The surface this binder covers is a short helix and its flanking loops, together with part of a second helix and a loop near the C-terminus. It belongs to a bacterial DNA-binding transcriptional regulator of the XRE family, and it mixes small nonpolar side chains with charged ones. All structures and binding changes here are computed by a predictive model rather than measured.

The target sequence is: MPTENKSNGSGRRAKASAGGSEAIYNRIAVLRAERGVSRRALAEALGVHYQTVGYLERGEYSPSLHLAMRIARYFEVPVEVVFSTEPFPRIGQ

The starting design, a 79-residue minibinder, is: SMLKRKVLRIIKFIKDNPGGPKVFEILDVALARIKKSISKEMHAELKSRSQALEKGGPTDAEMLAFLDDLEKVVEAMPN

The predicted pose of the binder on its target:
Amino acid sequence: MPTENKSNGSGRRAKASAGGSEAIYNRIAVLRAERGVSRRALAEALGVHYQTVGYLERGEYSPSLHLAMRIARYFEVPVEVVFSTEPFPRIGQ
Amino acid sequence: SMLKRKVLRIIKFIKDNPGGPKVFEILDVALARIKKSISKEMHAELKSRSQALEKGGPTDAEMLAFLDDLEKVVEAMPN
């Protein structure tokens, strides 16, 4: 099977853009679990559809800076606790 | 009992969507929170089982079976 290959149109361009590890990692699902917050409750607080929260949690959608700051404000933590350009360390190592 | 209640809530969160995002990171939180409340041996066993599940790519049924066992351990902890 082809990789996500170069296939889609700007596949090569996308790879080049992501070659520097441009992905944004997040702990939204972890924070929701810790606080017992449903996806719908978070979406309502943020003024987005609950599907958008799902996309955010899976890393399928990078939020604007403003949205990222609002999410951090909702959880009452600094933005770097919620989002990072580096993978979050695993707990309990 | 606040510890028990909070950890049981996390377990329920995962049980509601065992294939959801970050499940093993969420399990890490739960396991870390109970570490001092259970034996070192039991904690190591639960951690090992969690890591094995993560490596093996578990079915929902396998996750739920593990979560049921974890829930029993947490319920047996002192208040």
């Amino acid at each position: 099977m082809p990789t996500e290959n170069k296939s889609n149109g700007s596949g090569r361009r996308a790879k080049a853009s992501a070659g520097g590890s441009e992905a944004i990692y997040n702990r939204i699902a972890v924070l929701r679990a810790e606080r017992g917050v449903s996806r719908r409750a978070l979406a309502e607080a943020l003024g987005v559809h609950y599907q958008t929260v799902g996309y955010l949690e899976r890393g399928e959608y990078s939020p604007s800076l403003h949205l990222a700051m609002r999410i951090a404000r909702y959880f009452e933590v600094p933005v770097e606790v919620v989002f990072s350009t580096e993978p979050f360390p695993r707990i309990g190592q | 009992s606040m510890l028990k209640r909070k950890v049981l809530r996390i377990i329920k969160f995962i049980k509601d969507n065992p294939g959801g995002p970050k499940v093993f990171e969420i399990l890490d939180v739960a396991l870390a929170r109970i570490k001092k409340s259970i034996s070192k041996e039991m904690h190591a066993e639960l951690k090992s089982r969690s890591q094995a599940l993560e490596k093996g790519g578990p079915t929902d049924a396998e996750m739920l079976a593990f979560l049921d066992d974890l829930e029993k351990v947490v319920e047996a902890m002192p208040n």

At the start, binder Ile26 lies against target Ala29, Val30 and Ala33, and binder Phe13 covers target Arg32 and Ala33. In the binder's first loop, Pro21 meets target Glu57 and Arg58, while Lys22 rests on target Ala29. Salt bridges join binder Arg33 to target Glu34, and binder Asp28 and Glu54 to target Arg90. Each design below is made from the best one so far, the baseline, and compared with it.

Assuming the binder acquires K36N and L67A, the complex is predicted to be more stable. Neither position, in binder helices 2 and 4 respectively, keeps steady contact with the target before or after, but binder Ile10 gains a contact with target Glu34. The replacements may adjust how the helices settle, though their contributions cannot be separated. Both enter the baseline.

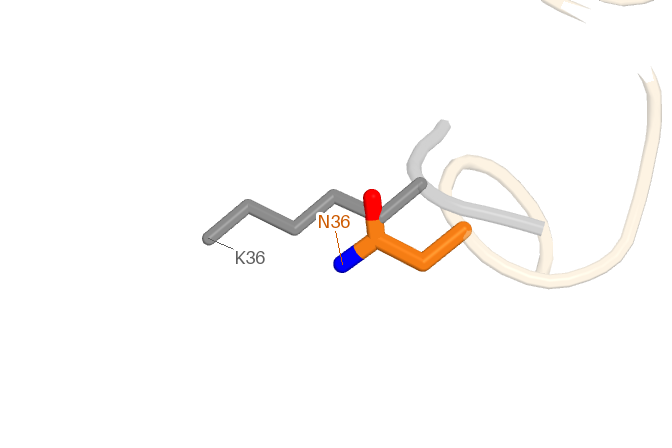
The K36N site, with no target residue near enough to draw; close-ups show the old side chain in gray, the new one in orange and target residues in blue. Dashes in these pictures mark polar contacts in a single prediction; only those that persist from model to model count as bonds in the text.

With E25P, the modelled binder appears to bind far less tightly. Glu25, in binder helix 2, lies against target Arg90, whereas the proline variant cannot be placed reliably on the target. Proline removes a negative charge beside that arginine and also restricts the backbone, and either change could be responsible. Glu25 stays.

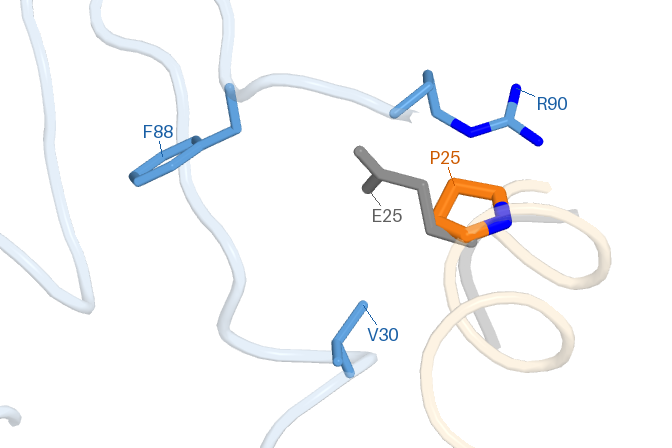
E25P, with target Val30, Phe88 and Arg90.

After I10M, the binder is expected to bind much more loosely. Ile10, in binder helix 1, contacts target Glu34, and with methionine no dependable complex emerges. Both side chains are nonpolar, so the compact, branched shape of isoleucine may be what matters. The baseline is unchanged.

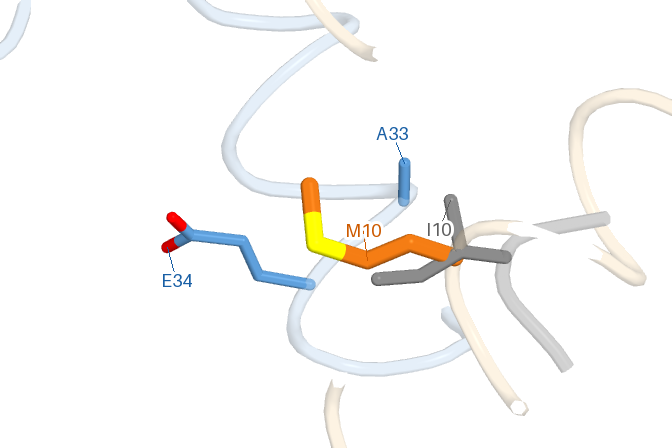
I10M, beside target Ala33 and Glu34.

All told, the R9Q design is predicted to bind more strongly. Arg9, in binder helix 1, rests against target Gly36. Glutamine keeps that contact and adds a hydrogen bond to the backbone of target Ala33, while binder Ile10 loses its close contact with target Glu34. A shorter, neutral amide plausibly suits the end of this target helix, where backbone carbonyls are available and arginines lie nearby. R9Q is carried forward.

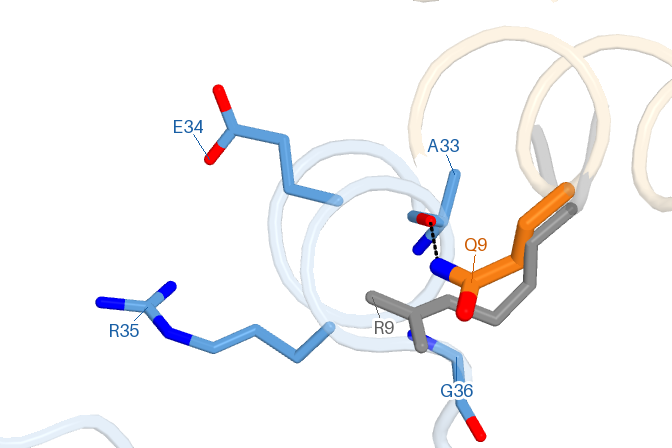
R9Q, with target Ala33, Glu34, Arg35 and Gly36.

If the binder acquires E25A, the computed complex is far less stable. Binder Glu25 contacts target Arg90 in the baseline, and the alanine version finds no convincing position on the target. Alanine is comfortable in helices, so the earlier proline result probably reflects more than backbone strain: the glutamate's charge or reach seems to matter. The replacement is dropped.

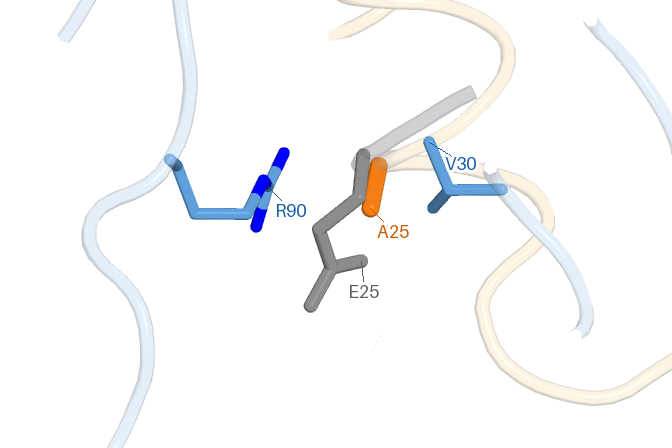
E25A, with target Val30 and Arg90.

With I26T and Q51R, the binder appears in the prediction to hold the target far less tightly. Ile26, in binder helix 2, covers target Ala29, Val30 and Ala33, while Gln51, in binder helix 3, has no lasting target contact. The variant's placement is uncertain. Threonine would bring a hydroxyl and less bulk to a nonpolar patch, a plausible cost, but the new arginine may also contribute. Neither is kept.

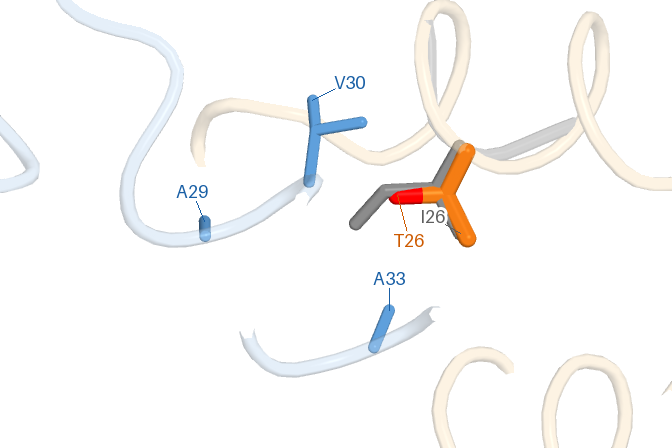
I26T, with the variant laid onto the earlier design's pose beside target Ala29, Val30 and Ala33.

After K47L, the binder is predicted to bind about as before. In the baseline, Lys47 of binder helix 3 donates a hydrogen bond to the backbone of target Ile91. Leucine cannot do this and makes no persistent contact. The bond seems to be worth little, perhaps because water can satisfy the same groups. The baseline keeps Lys47.

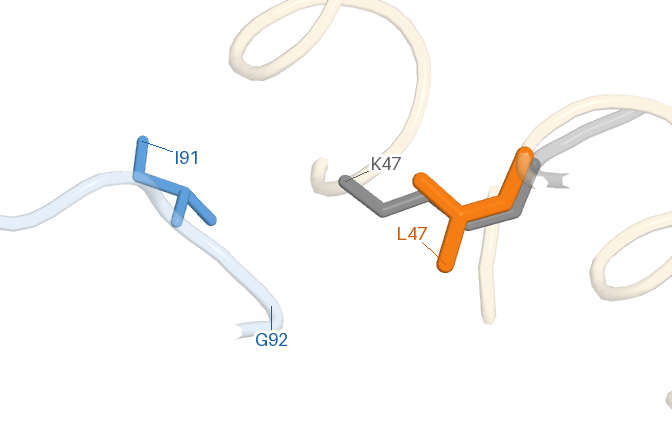
K47L, near target Ile91 and Gly92.

Overall, the I26L design is computed to bind far more weakly. Binder Ile26 fits against target Ala29, Val30 and Ala33, yet its isomer leaves the binder without a well-defined place on the target. Leucine has the same size and similar hydrophobicity but branches one carbon farther from the backbone, which suggests that this site is sensitive to shape. Ile26 remains.

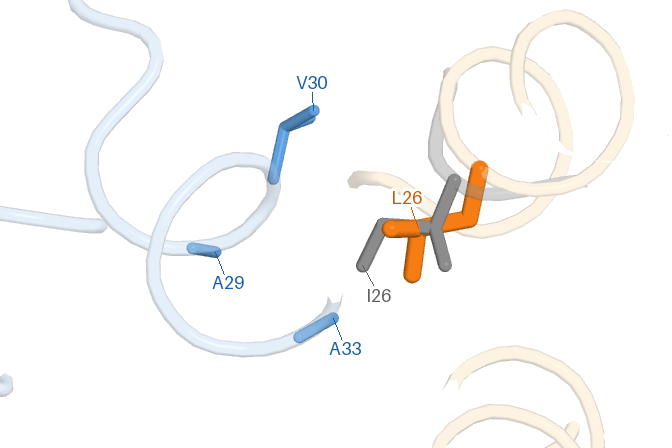
I26L, facing target Ala29, Val30 and Ala33.

Assuming the binder takes on I10L and Q51Y, the complex is expected to be far less stable. In this baseline, binder Ile10 only grazes target Ala33 and Glu34, and binder Gln51 has no steady partner on the target. The variant yields no trustworthy arrangement, and such sparse contacts do not explain the loss or say which replacement causes it. Both are discarded.

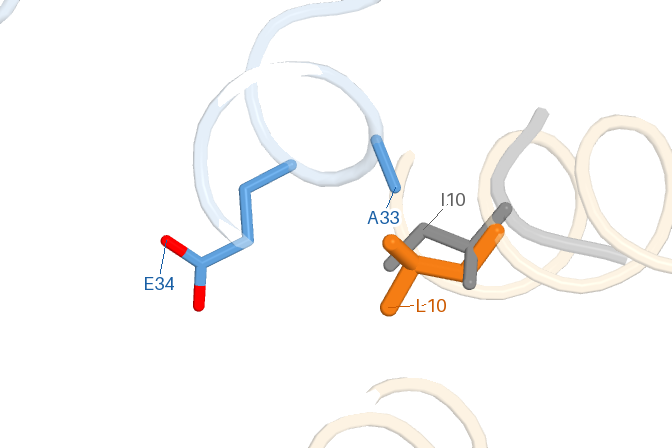
I10L, with target Ala33 and Glu34.

With K22Q, the modelled binder appears to bind far more tightly. Lys22, in the binder's first loop, simply leans on target Ala29 and Val30. Gln22 keeps those contacts, reaches target Arg27, and forms hydrogen bonds with target Asn26 and with the backbone of target Asn26, Ala29, Val30 and Glu57. A lysine side chain can only donate hydrogen bonds, whereas an amide both donates and accepts. That probably suits the start of the target helix, where backbone groups lack their usual helical partners. K22Q joins the baseline.

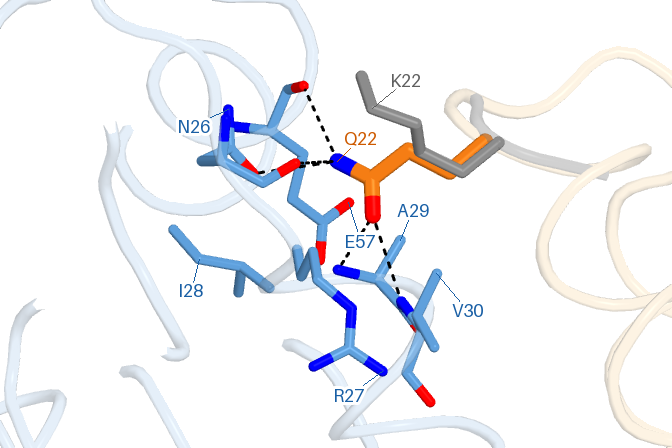
K22Q, with target Asn26, Arg27, Ile28, Ala29, Val30 and Glu57.

After Q22G and A67L, the binder is predicted to bind far more loosely. The hydrogen bonds of binder Gln22 vanish, and glycine merely brushes target Arg12 and Val30. Binder Gln9 also loses its contact with target Gly36. Binder position 67 has no steady target contact with either residue, so suspicion falls on the glycine, although this pair alone cannot establish that. The baseline stands.

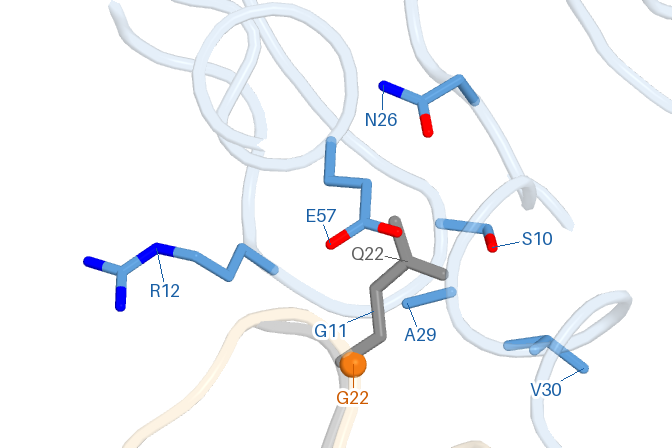
Q22G, with target residues including Arg12, Asn26, Ala29, Val30 and Glu57.

Taken together, F24Y and I26N give a design expected to bind far more weakly. In binder helix 2, Phe24 only skims target Arg90, while Ile26 covers the nonpolar patch of target Ala29, Val30 and Ala33. The variant has no reliable binding geometry. A polar asparagine would suit that patch poorly, in keeping with the other replacements of Ile26, but the tyrosine's effect is not isolated. Neither is adopted.

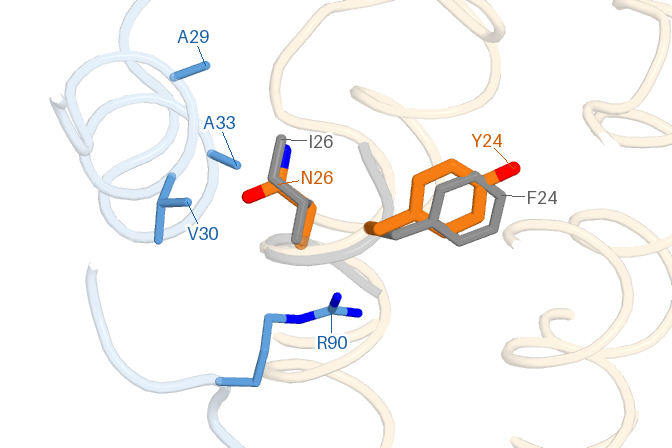
I26N and F24Y, laid onto the earlier design's pose, with target Ala29, Val30, Ala33 and Arg90.

Should the binder acquire Q22L, the predicted complex is far less stable. Binder Gln22 is hydrogen-bonded around target Asn26 and Glu57, whereas the leucine variant cannot be positioned with confidence. Leucine offers similar bulk without any side-chain hydrogen bonding, so filling the space appears insufficient. Gln22 is retained.

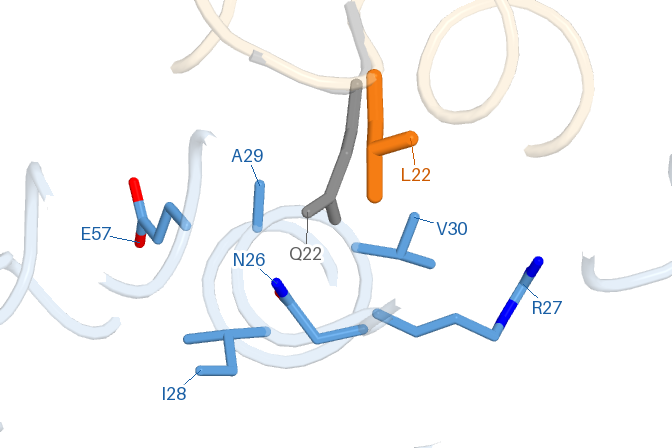
Q22L, with target Asn26 through Val30 and Glu57.

With F13Q and E54Y, the computed binder appears to bind much less tightly. Phe13, in binder helix 1, lies over target Arg32 and Ala33, and Glu54, in binder helix 3, pairs with target Arg90. Where the variant would sit is unclear. It gives up both a broad nonpolar ring at one site and a complementary charge at the other, and either loss could matter. The baseline keeps both original residues.

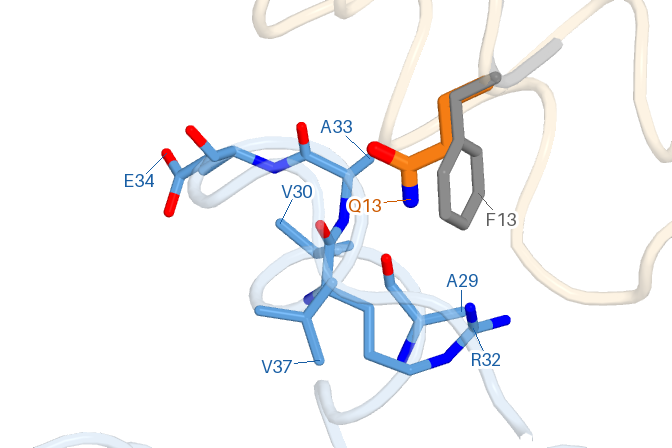
F13Q, laid onto the earlier design's pose, with target residues including Arg32, Ala33 and Glu34.

After I10W and D28W, the binder is expected to bind far more loosely. Binder Ile10 has only a glancing contact with target Ala33, whereas Trp10 presses against target Ala33 and Glu34 and hydrogen-bonds to the Ala33 backbone. In binder helix 2, Trp28 trades the aspartate's salt bridge to target Arg90 for contact with target Arg90 and Gln93, and binder Glu25 now forms a salt bridge with that arginine. Meanwhile, binder Gln9 loses target Gly36, and binder Ile26 loses target Ala29. The large rings may make their new contacts at the expense of the existing fit. Neither is carried forward.

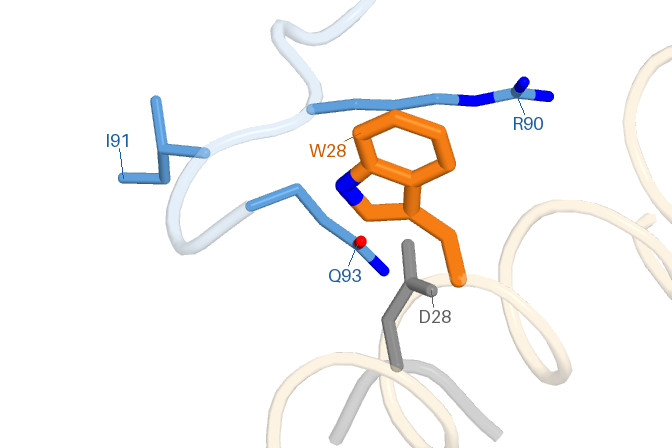
D28W, with target Arg90, Ile91 and Gln93.

All told, the design with Q22G alone is predicted to bind far more weakly. Binder Gly22 again makes only faint contact with target Arg12 and Val30, in place of the glutamine's hydrogen-bond network. The glycine is therefore enough to cause a large loss without A67L, most likely because the amide is gone. The baseline is unchanged.

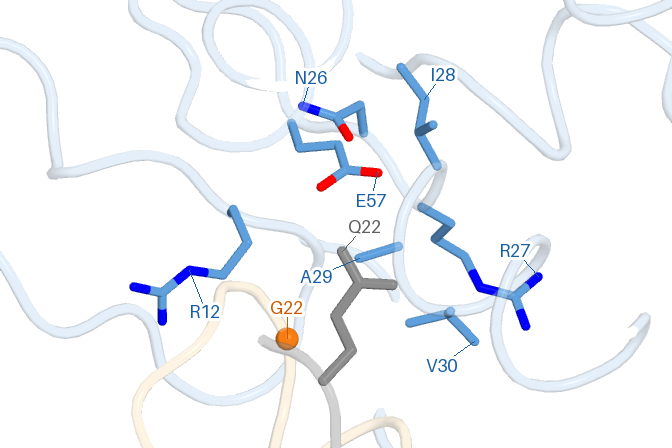
Q22G, with target Arg12, Asn26 through Val30, and Glu57.

Assuming the binder acquires P21S and I26M, the modelled complex is far less stable. Binder Pro21 sits against target Glu57 and Arg58, and binder Ile26 against target Ala29, Val30 and Ala33, but the variant settles into no credible complex. Serine may loosen the loop that presents Gln22, and methionine may fit the patch poorly, though this design cannot distinguish the two. Both are set aside.

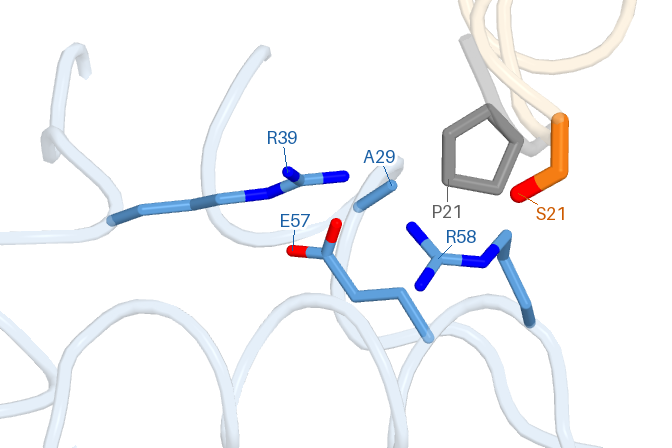
P21S, laid onto the earlier design's pose, with target Ala29, Arg39, Glu57 and Arg58.

The best design overall carries R9Q, K22Q, K36N and L67A. It is predicted to bind far more strongly than the starting design, and its interface is modelled with confidence.

Its sequence is: SMLKRKVLQIIKFIKDNPGGPQVFEILDVALARIKNSISKEMHAELKSRSQALEKGGPTDAEMLAFADDLEKVVEAMPN

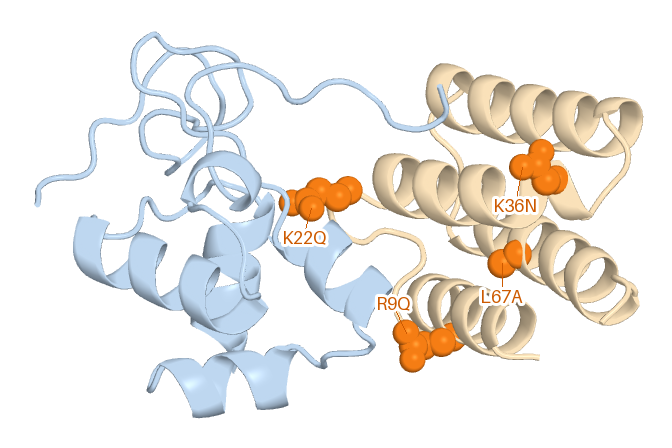
The whole final complex, with the target in pale blue, the binder in pale orange and the side chains that differ from the start as orange spheres.

Against this target, the predictions favor a closely fitted nonpolar center with a glutamine at each end of the target helix. Binder Gln22 brings the largest gain, hydrogen-bonding around target Asn26, Ala29, Val30 and Glu57, where lysine, leucine and glycine all fare much worse. Binder Gln9 is preferred to arginine beside target Gly36, although its hydrogen bond to target Ala33 is not among the final contacts. In the center, binder Ile26 supplies a branched shape for target Ala29, Val30 and Ala33 that even leucine does not appear to replace. Binder Phe13, Pro21 and Val29 add nonpolar contacts around it, though none is tested alone.

At the edges, the favored design matches the target's charges. Binder Arg33 pairs with target Glu34, and binder Glu25, Asp28 and Glu54 gather around target Arg90, with the most direct evidence for Glu25. The predictions also favor keeping binder Ile10, despite its slight contact, and the Asn36 and Ala67 pair away from the interface. They argue against removing the amide at binder position 22, changing the shape or polarity of position 26, stripping acidic side chains from around target Arg90, and crowding the interface with tryptophans at binder positions 10 and 28 together.